User: Which surface of the Leviviricetes coat protein does this minibinder cover?

The target is MSLADPAVLDFNGTPKSLIRVRQDNYSSEYVKVETNQEFRLNVRNTSYQDKKRGGRVVNRHNIELIQTIYPIAPALTNTVRKVYVVLENDQGDTLADPVITGTALLNFLSGSSGANLTKTLNYES

The starting design is SEALMARMLQHNRRSLAILPRIKDEESRRAFLLQFIEDQLKDIPPQAGISEETVRRVKNGDYEAAREAAAKFEKLFEEFEASQ

In silico complex, binder last:
Amino acid sequence: MSLADPAVLDFNGTPKSLIRVRQDNYSSEYVKVETNQEFRLNVRNTSYQDKKRGGRVVNRHNIELIQTIYPIAPALTNTVRKVYVVLENDQGDTLADPVITGTALLNFLSGSSGANLTKTLNYES
Amino acid sequence: SEALMARMLQHNRRSLAILPRIKDEESRRAFLLQFIEDQLKDIPPQAGISEETVRRVKNGDYEAAREAAAKFEKLFEEFEASQ
Repeated sequence: MSLADPAVLDFNGTPKSLIRVRQDNYSSEYVKVETNQEFRLNVRNTSYQDKKRGGRVVNRHNIELIQTIYPIAPALTNTVRKVYVVLENDQGDTLADPVITGTALLNFLSGSSGANLTKTLNYES
Repeated sequence: SEALMARMLQHNRRSLAILPRIKDEESRRAFLLQFIEDQLKDIPPQAGISEETVRRVKNGDYEAAREAAAKFEKLFEEFEASQ
């Protein structure tokens, strides 16, 4: 089971369709290459044992978006914007409940045209 | 312009470097179609790509995308040789 292919992300009204270019057991990579930039979406699902809670198994889900803007001479290096979400849930938890928690944070960040993202970028906390 | 051609050449190179790494055939075909359709938005008429080929690519015709890709490759080889 995987995310939608293509993964369509909306950049201020402009949809970008990222096509799955790699898939293994619990990870995948989606890419769109354009003339002046590229987008990569990396999905990684892993688990670990939480030593503070007696070795309880925690599932860790990382979804990462990387925008790379190619340099225009005389600039020599890329401009990179990276945004990722990590959702961790205890093994055996009812998945609908972590979805509610995740949705609450993501709505807070994206609401009001990303006002809280803008505040964060300005070092407001 | 030369700056646009250089950027299109690099787009072509980056896309072709990714394409053979895609193991799933359906995804590989979609990737080719997408990047070629994007290239067609900026192409000068000197590339020799017919309006019929452009229409076929926009309709998801994989063989048309392969035809266009070959013409782009020749165009970019000629551009690079002129630099």

Expert: Its first two helices cover target strands carrying hydrophobic I19, V21 and V33 alongside S17, R20 and K32, and reach the loop residues D5, E34, T35, N36 and Y70. All structures here are modeled, and every verdict on binding is a prediction from a computed interface score.

User: Binder S27, in helix 2, hydrogen-bonds to target D5. What does S to N at position 27 do?

Expert: It is predicted to be beneficial and is carried forward. Asparagine keeps that bond, adds one to the backbone of target R20 and packs against target I19. Its longer amide probably bridges groups that serine cannot span.

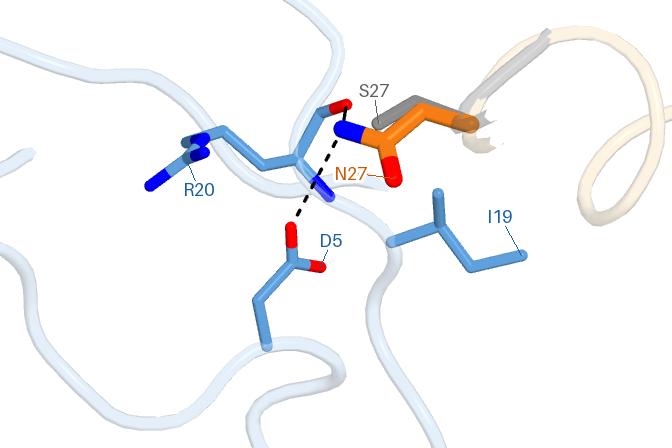
S to N at position 27 beside target D5, I19 and R20, with the old side chain gray, the new one orange and target residues blue. Dashes in these pictures mark polar contacts in a single prediction; the description keeps to bonds found in a majority of the models.

User: In helix 1, R14 rests on target V33 and Y70, and I18 on target V21. How about R to K at position 14 with I to V at position 18?

Expert: This mutant is inferior by the score to the best design so far. Lysine retains only Y70, and valine just grazes V21 and V33. Either smaller side chain may loosen the packing.

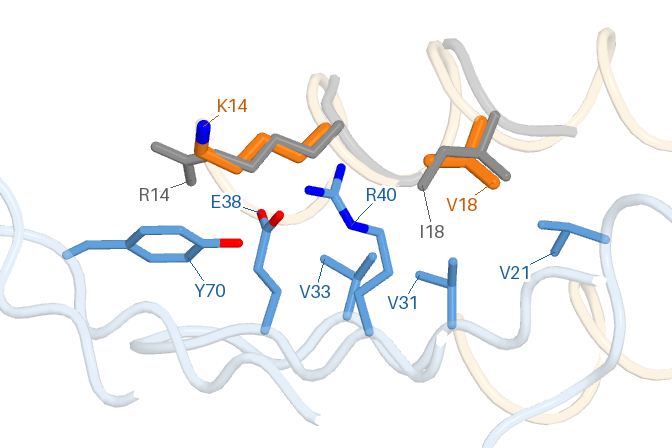
R to K at position 14 and I to V at position 18, near target V21, V33 and Y70.

User: Binder R21 grazes target V21, while D38 forms a salt bridge with target K32. What about R to T at position 21 with D to E at position 38?

Expert: The pair is superior by the score, and both changes stay. Threonine still only grazes V21. Glutamate gives up the salt bridge, packs on target E34 and hydrogen-bonds to the side chain and backbone of target T35. Its extra reach may explain the gain, though neither change is isolated.

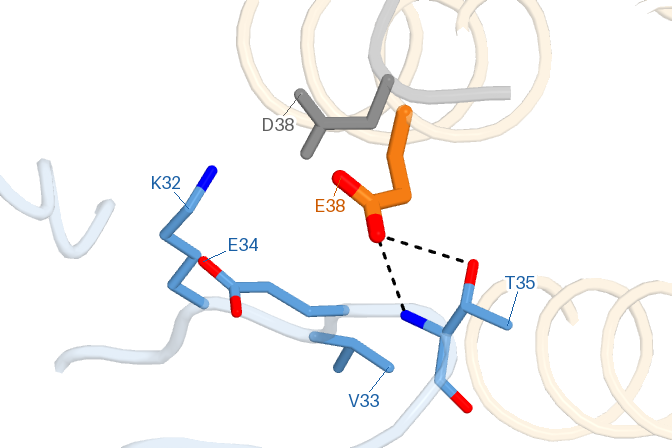
D to E at position 38, near target K32, E34 and T35.

User: Binder M8 has no steady target contact, and I18 packs on target V21. Suppose we take M to H at position 8 and I to V at position 18?

Expert: The prediction is strongly deleterious. Neither new residue holds a contact, and binder H11 loses its hydrogen bond to the backbone of target V33. Either change could be responsible.

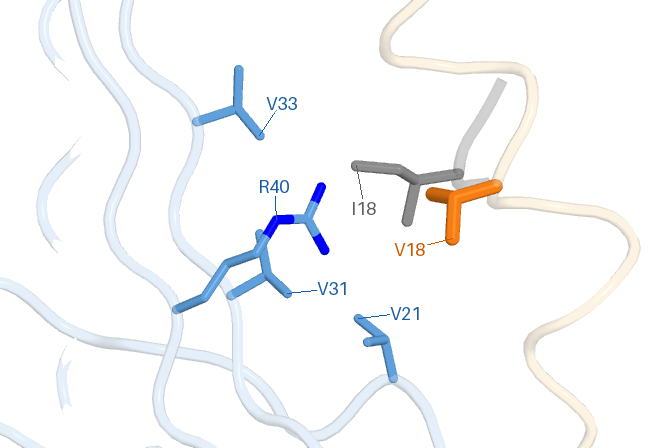
I to V at position 18, near target V21 and V33.

User: Binder F31 packs on target V21; Q34 bonds to the backbone of target S17 and lies against I19 and K32. What follows from F to L at position 31 and Q to E at position 34?

Expert: A far inferior score. No reliable binding arrangement emerges, so new contacts cannot be read. Leucine is smaller and glutamate lacks the amide hydrogen donor, and either loss might matter.

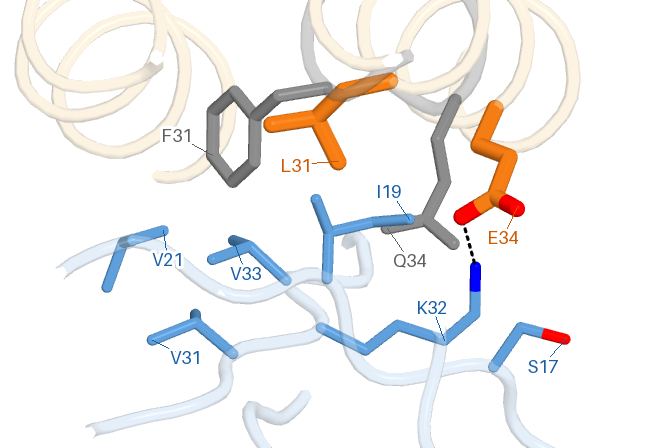
F to L at position 31 and Q to E at position 34, near target S17, I19, V21 and K32.

User: Binder R14 now leans on target Y70, and E38 holds target E34 and T35. How do R to V at position 14 and E to D at position 38 fare?

Expert: They are predicted to be highly deleterious. Valine packs on target V33 instead, and aspartate returns to target K32. That salt bridge apparently cannot make up for the lost loop contacts.

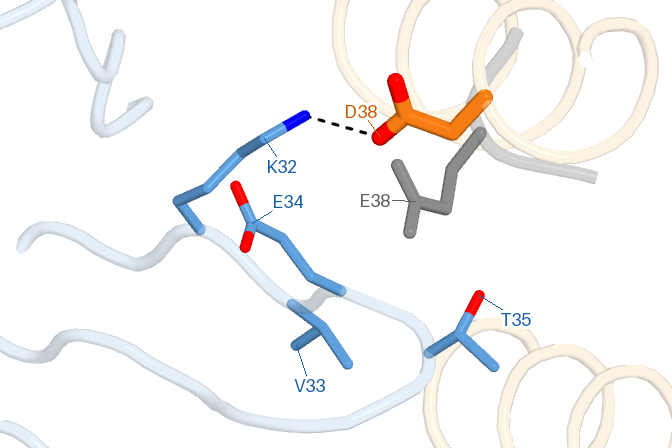
E to D at position 38, near target K32, E34 and T35.

User: Binder A30 skims target I19, and F31 sits on target V21. What of A to N at position 30 with F to I at position 31?

Expert: By the score, this is far inferior. Asparagine still skims I19, isoleucine moves onto I19, and binder N27 loses target D5 and I19. Removing the ring may disturb neighboring contacts.

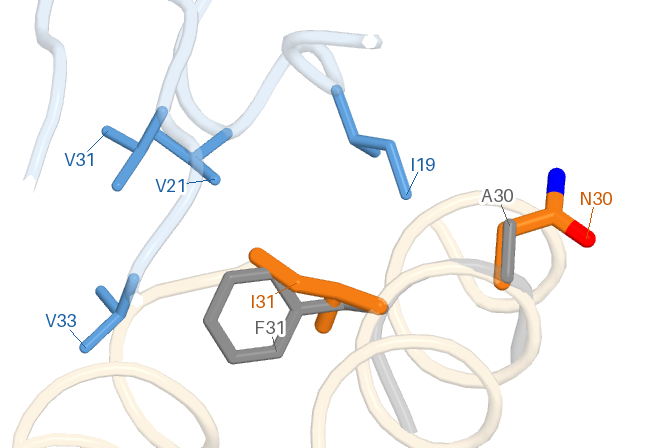
A to N at position 30 and F to I at position 31, near target I19 and V21.

User: Binder R14 touches target Y70, and N27 links target D5, I19 and R20. And R to L at position 14 with N to K at position 27?

Expert: A strongly deleterious effect is predicted. Leucine packs on target V33 and Y70. Lysine forms a salt bridge with D5 but loses the backbone bond and brings positive charge near R20, which probably repels it.

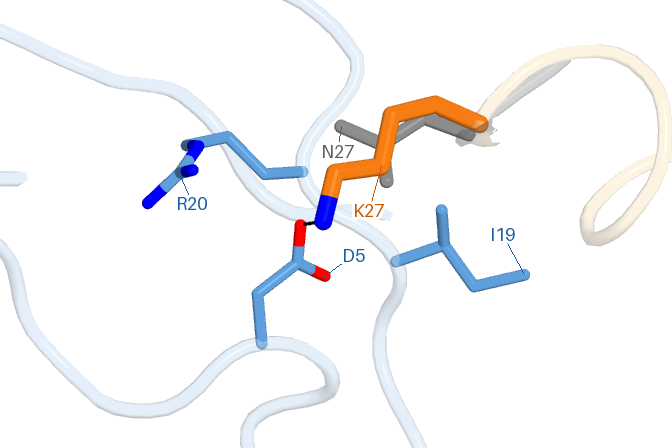
N to K at position 27, near target D5, I19 and R20.

User: Binder R7 hydrogen-bonds to target N36, and F31 covers target V21. What happens with R to E at position 7 and F to M at position 31?

Expert: The mutant is much inferior by the score. Glutamate only brushes target T35 and N36, methionine settles on target I19, and binder I18 slips from target V21 to V33. Both the lost bond and the uncovered V21 plausibly contribute.

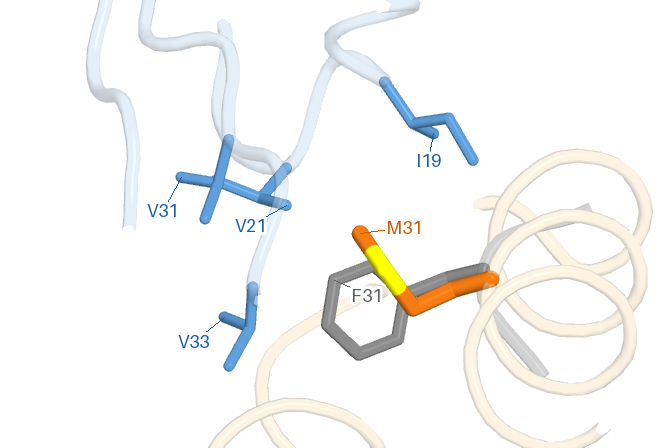
F to M at position 31, near target I19, V21 and V33.

User: Binder I22, in a loop, shares target V21 with F31. How about I to V at position 22 and F to E at position 31?

Expert: That is predicted to be severely deleterious, and the binder finds no dependable placement. A charge facing this hydrophobic patch is a likely cause, although valine also removes bulk.

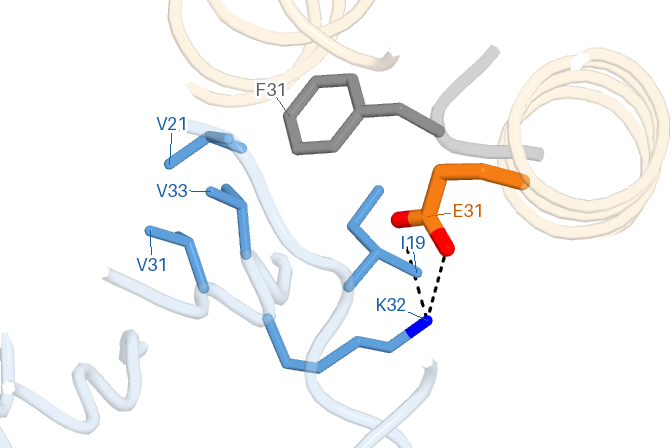
F to E at position 31, near target I19, V21 and V33.

User: Binder N59, in helix 3, makes no lasting target contact. What does N to D at position 59 do?

Expert: It is predicted to be neutral and is not kept. Aspartate also stays clear of the target, presumably too distant to matter.

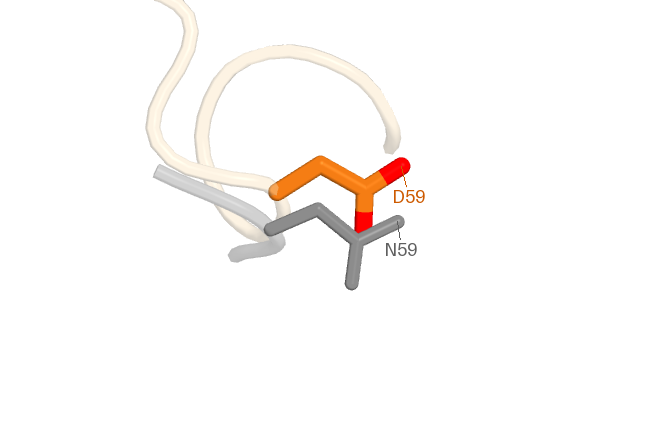
N to D at position 59, with no target residue close enough to draw.

User: Binder F35 and L40, in helix 2, also lack steady target contacts. What about F to M at position 35 with L to N at position 40?

Expert: The result is far inferior by the score. Neither new residue engages the target, so contacts don't explain it. A polar residue replacing leucine might unsettle the binder's own fold.

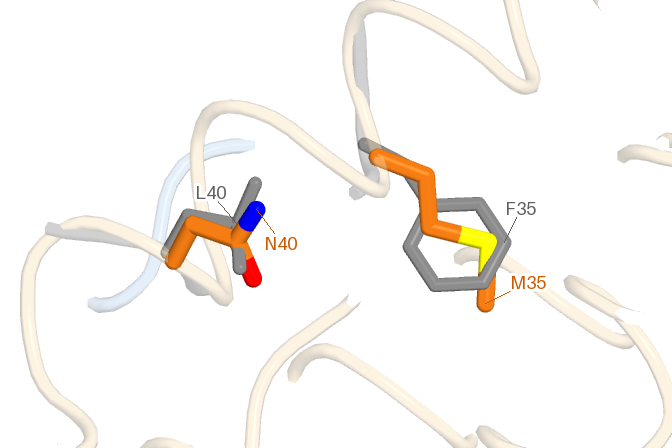
F to M at position 35 and L to N at position 40, with no target residue close enough to draw.

User: Binder M8 has no firm target contact. What about M to H at position 8 alone?

Expert: Even alone, it is predicted to be strongly deleterious. Histidine only brushes target T35, but binder H11 loses its bond to target V33 and shifts toward Y70. Position 8 seems to influence how H11 sits, which could also account for the earlier mutant with this change.

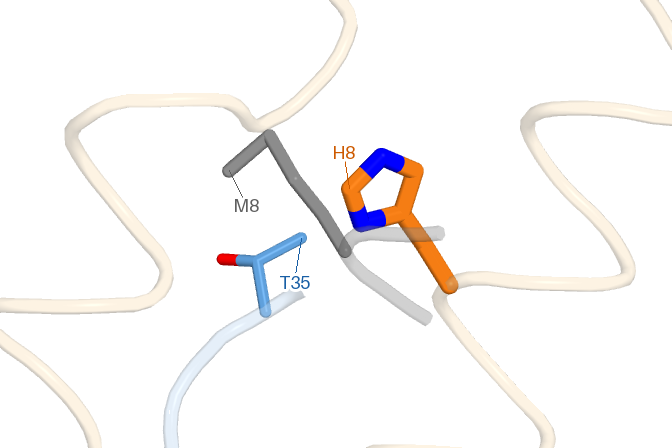
M to H at position 8, near target T35.

User: Binder F31 contacts target V21, and E38 target E34 and T35. How do F to Y at position 31 and E to R at position 38 compare?

Expert: They are greatly inferior by the score. The binder shifts: tyrosine lands on target V33, and arginine lies along target V33, E34, T35 and Y70 without glutamate's hydrogen bonds. Binder H11 loses its hold on V33. The bulkier residues may not fit the original placement.

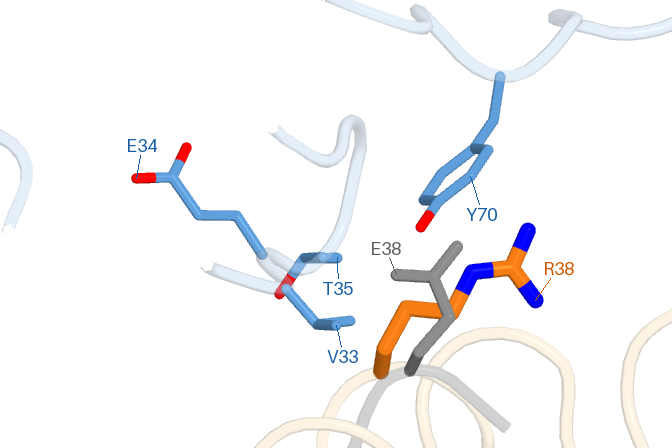
E to R at position 38 near target V33, E34, T35 and Y70, with the old binder laid onto the new pose.

User: Binder N27 bonds to target D5 and R20, and E38 to target T35. What comes of N to M at position 27 with E to D at position 38?

Expert: The predicted effect is heavily deleterious. Methionine packs on target R20, V21 and R22, aspartate pairs with target K32, and binder I18 and F31 leave V21. Losing hydrogen bonds at both ends probably unseats the helix.

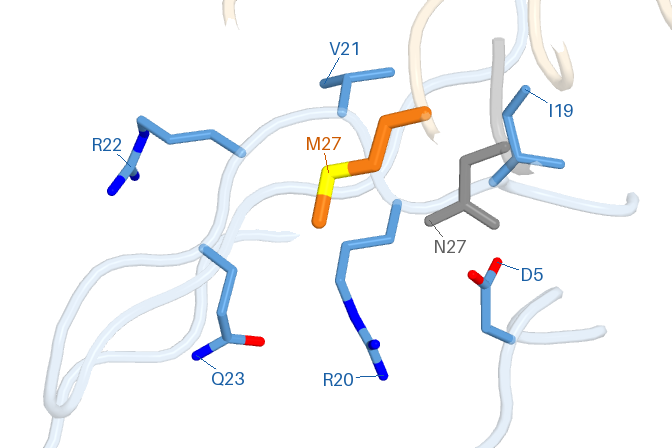
N to M at position 27, near target D5, R20, V21 and R22.

User: Neither F35 nor T53, in helix 3, steadily touches the target. What about F to M at position 35 with T to I at position 53?

Expert: This is predicted to be beneficial and becomes the best design so far. Neither new residue makes a steady contact, leaving the gain unexplained. Methionine is tolerated here, which casts suspicion on asparagine 40 in the earlier pairing.

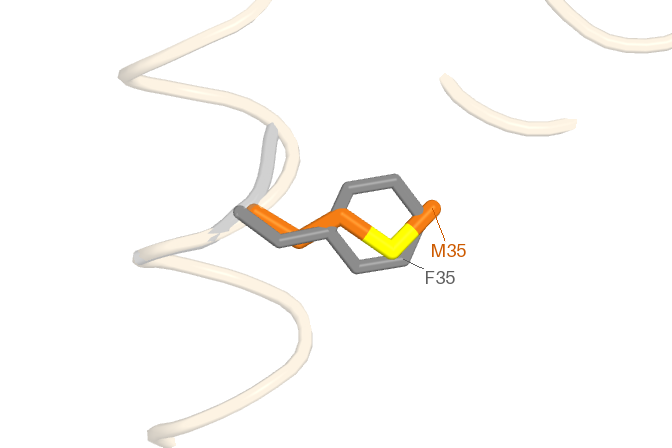
F to M at position 35, with no target residue close enough to draw.

User: Binder M8 now brushes target T35, and R14 packs on target Y70. And M to V at position 8 with R to L at position 14?

Expert: The score rates it inferior. Both new residues keep those contacts, and binder D42 even gains a bond to T35, so the contacts offer no clear reason.

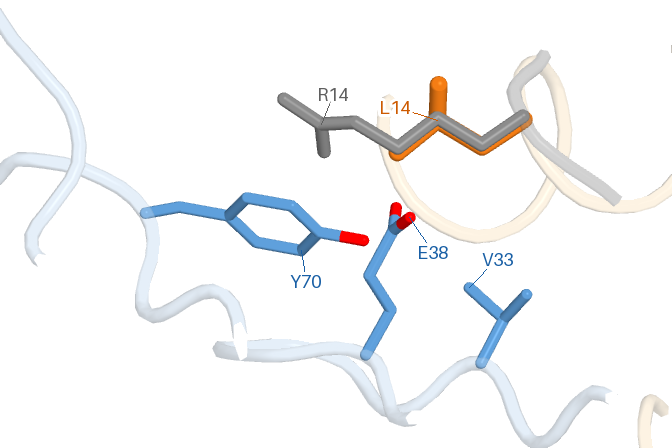
R to L at position 14, near target V33 and Y70.

User: Binder R7 bonds to target N36, and E38 to target T35, despite the like charge of nearby target E34. What about R to Y at position 7 with E to A at position 38?

Expert: It is predicted to be very deleterious. Tyrosine packs on T35, alanine loses touch with the target, and binder Q34 leaves target K32. The lost hydrogen bonds likely outweigh any relief from repulsion.

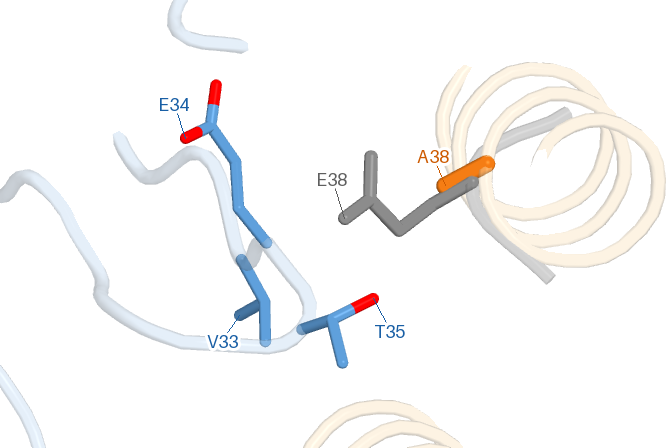
E to A at position 38, near target E34 and T35.

User: Binder H11 bonds to the backbone of target V33 and packs on V33, E34 and T35; R14 meets target Y70. How about H to Y at position 11 with R to I at position 14?

Expert: This mutant is far inferior by the score. Tyrosine preserves histidine's contacts and isoleucine packs on V33 and Y70, but binder E38 loses its bond to the T35 side chain. That may contribute, though the cause is uncertain.

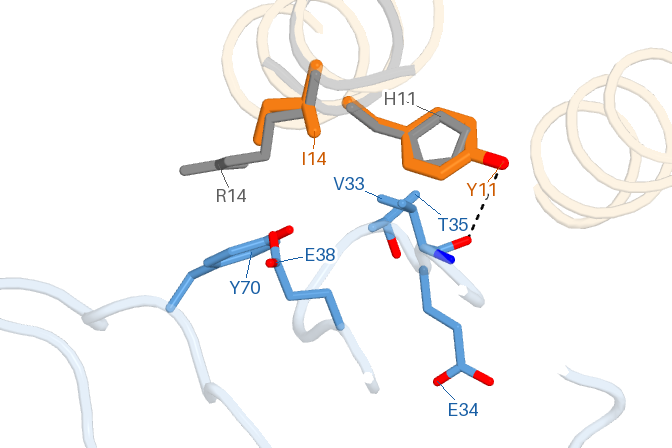
H to Y at position 11 and R to I at position 14, near target V33, E34, T35 and Y70.

User: Which design comes out best overall?

Expert: The one carrying T21, N27, M35, E38 and I53. It is far superior to the start by the score, and its interface is predicted with confidence.

Its sequence is SEALMARMLQHNRRSLAILPTIKDEENRRAFLLQMIEEQLKDIPPQAGISEEIVRRVKNGDYEAAREAAAKFEKLFEEFEASQ

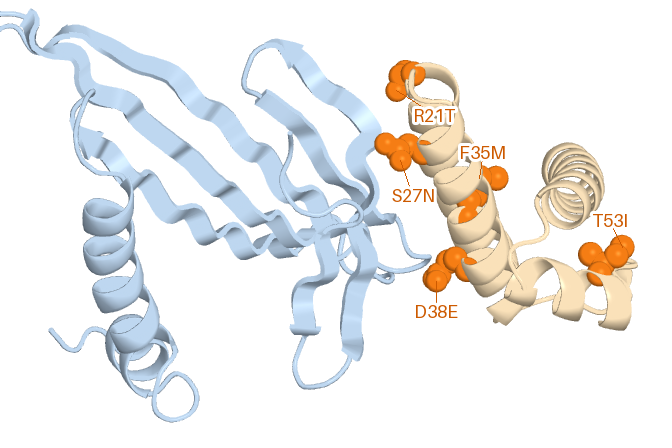
The final complex, with the target pale blue, the binder pale orange and side chains that differ from the start as orange spheres.

User: What does this target want from a binder?

Expert: The predictions favor a hydrophobic center, with binder I18, I22 and F31 over target V21 and I19, surrounded by hydrogen bonds. These come from an amide at 27 for target D5 and R20, glutamine at 34 for target S17, glutamate at 38 for target T35, histidine at 11 for target V33, and arginine at 7 for target N36. Arginine at 14 is favored against target Y70.

They disfavor replacing phenylalanine 31, shortening residues 18 or 38, lysine at 27 and histidine at 8. Most of that evidence comes from paired changes; only the gain from asparagine 27 and the cost of histidine 8 are isolated.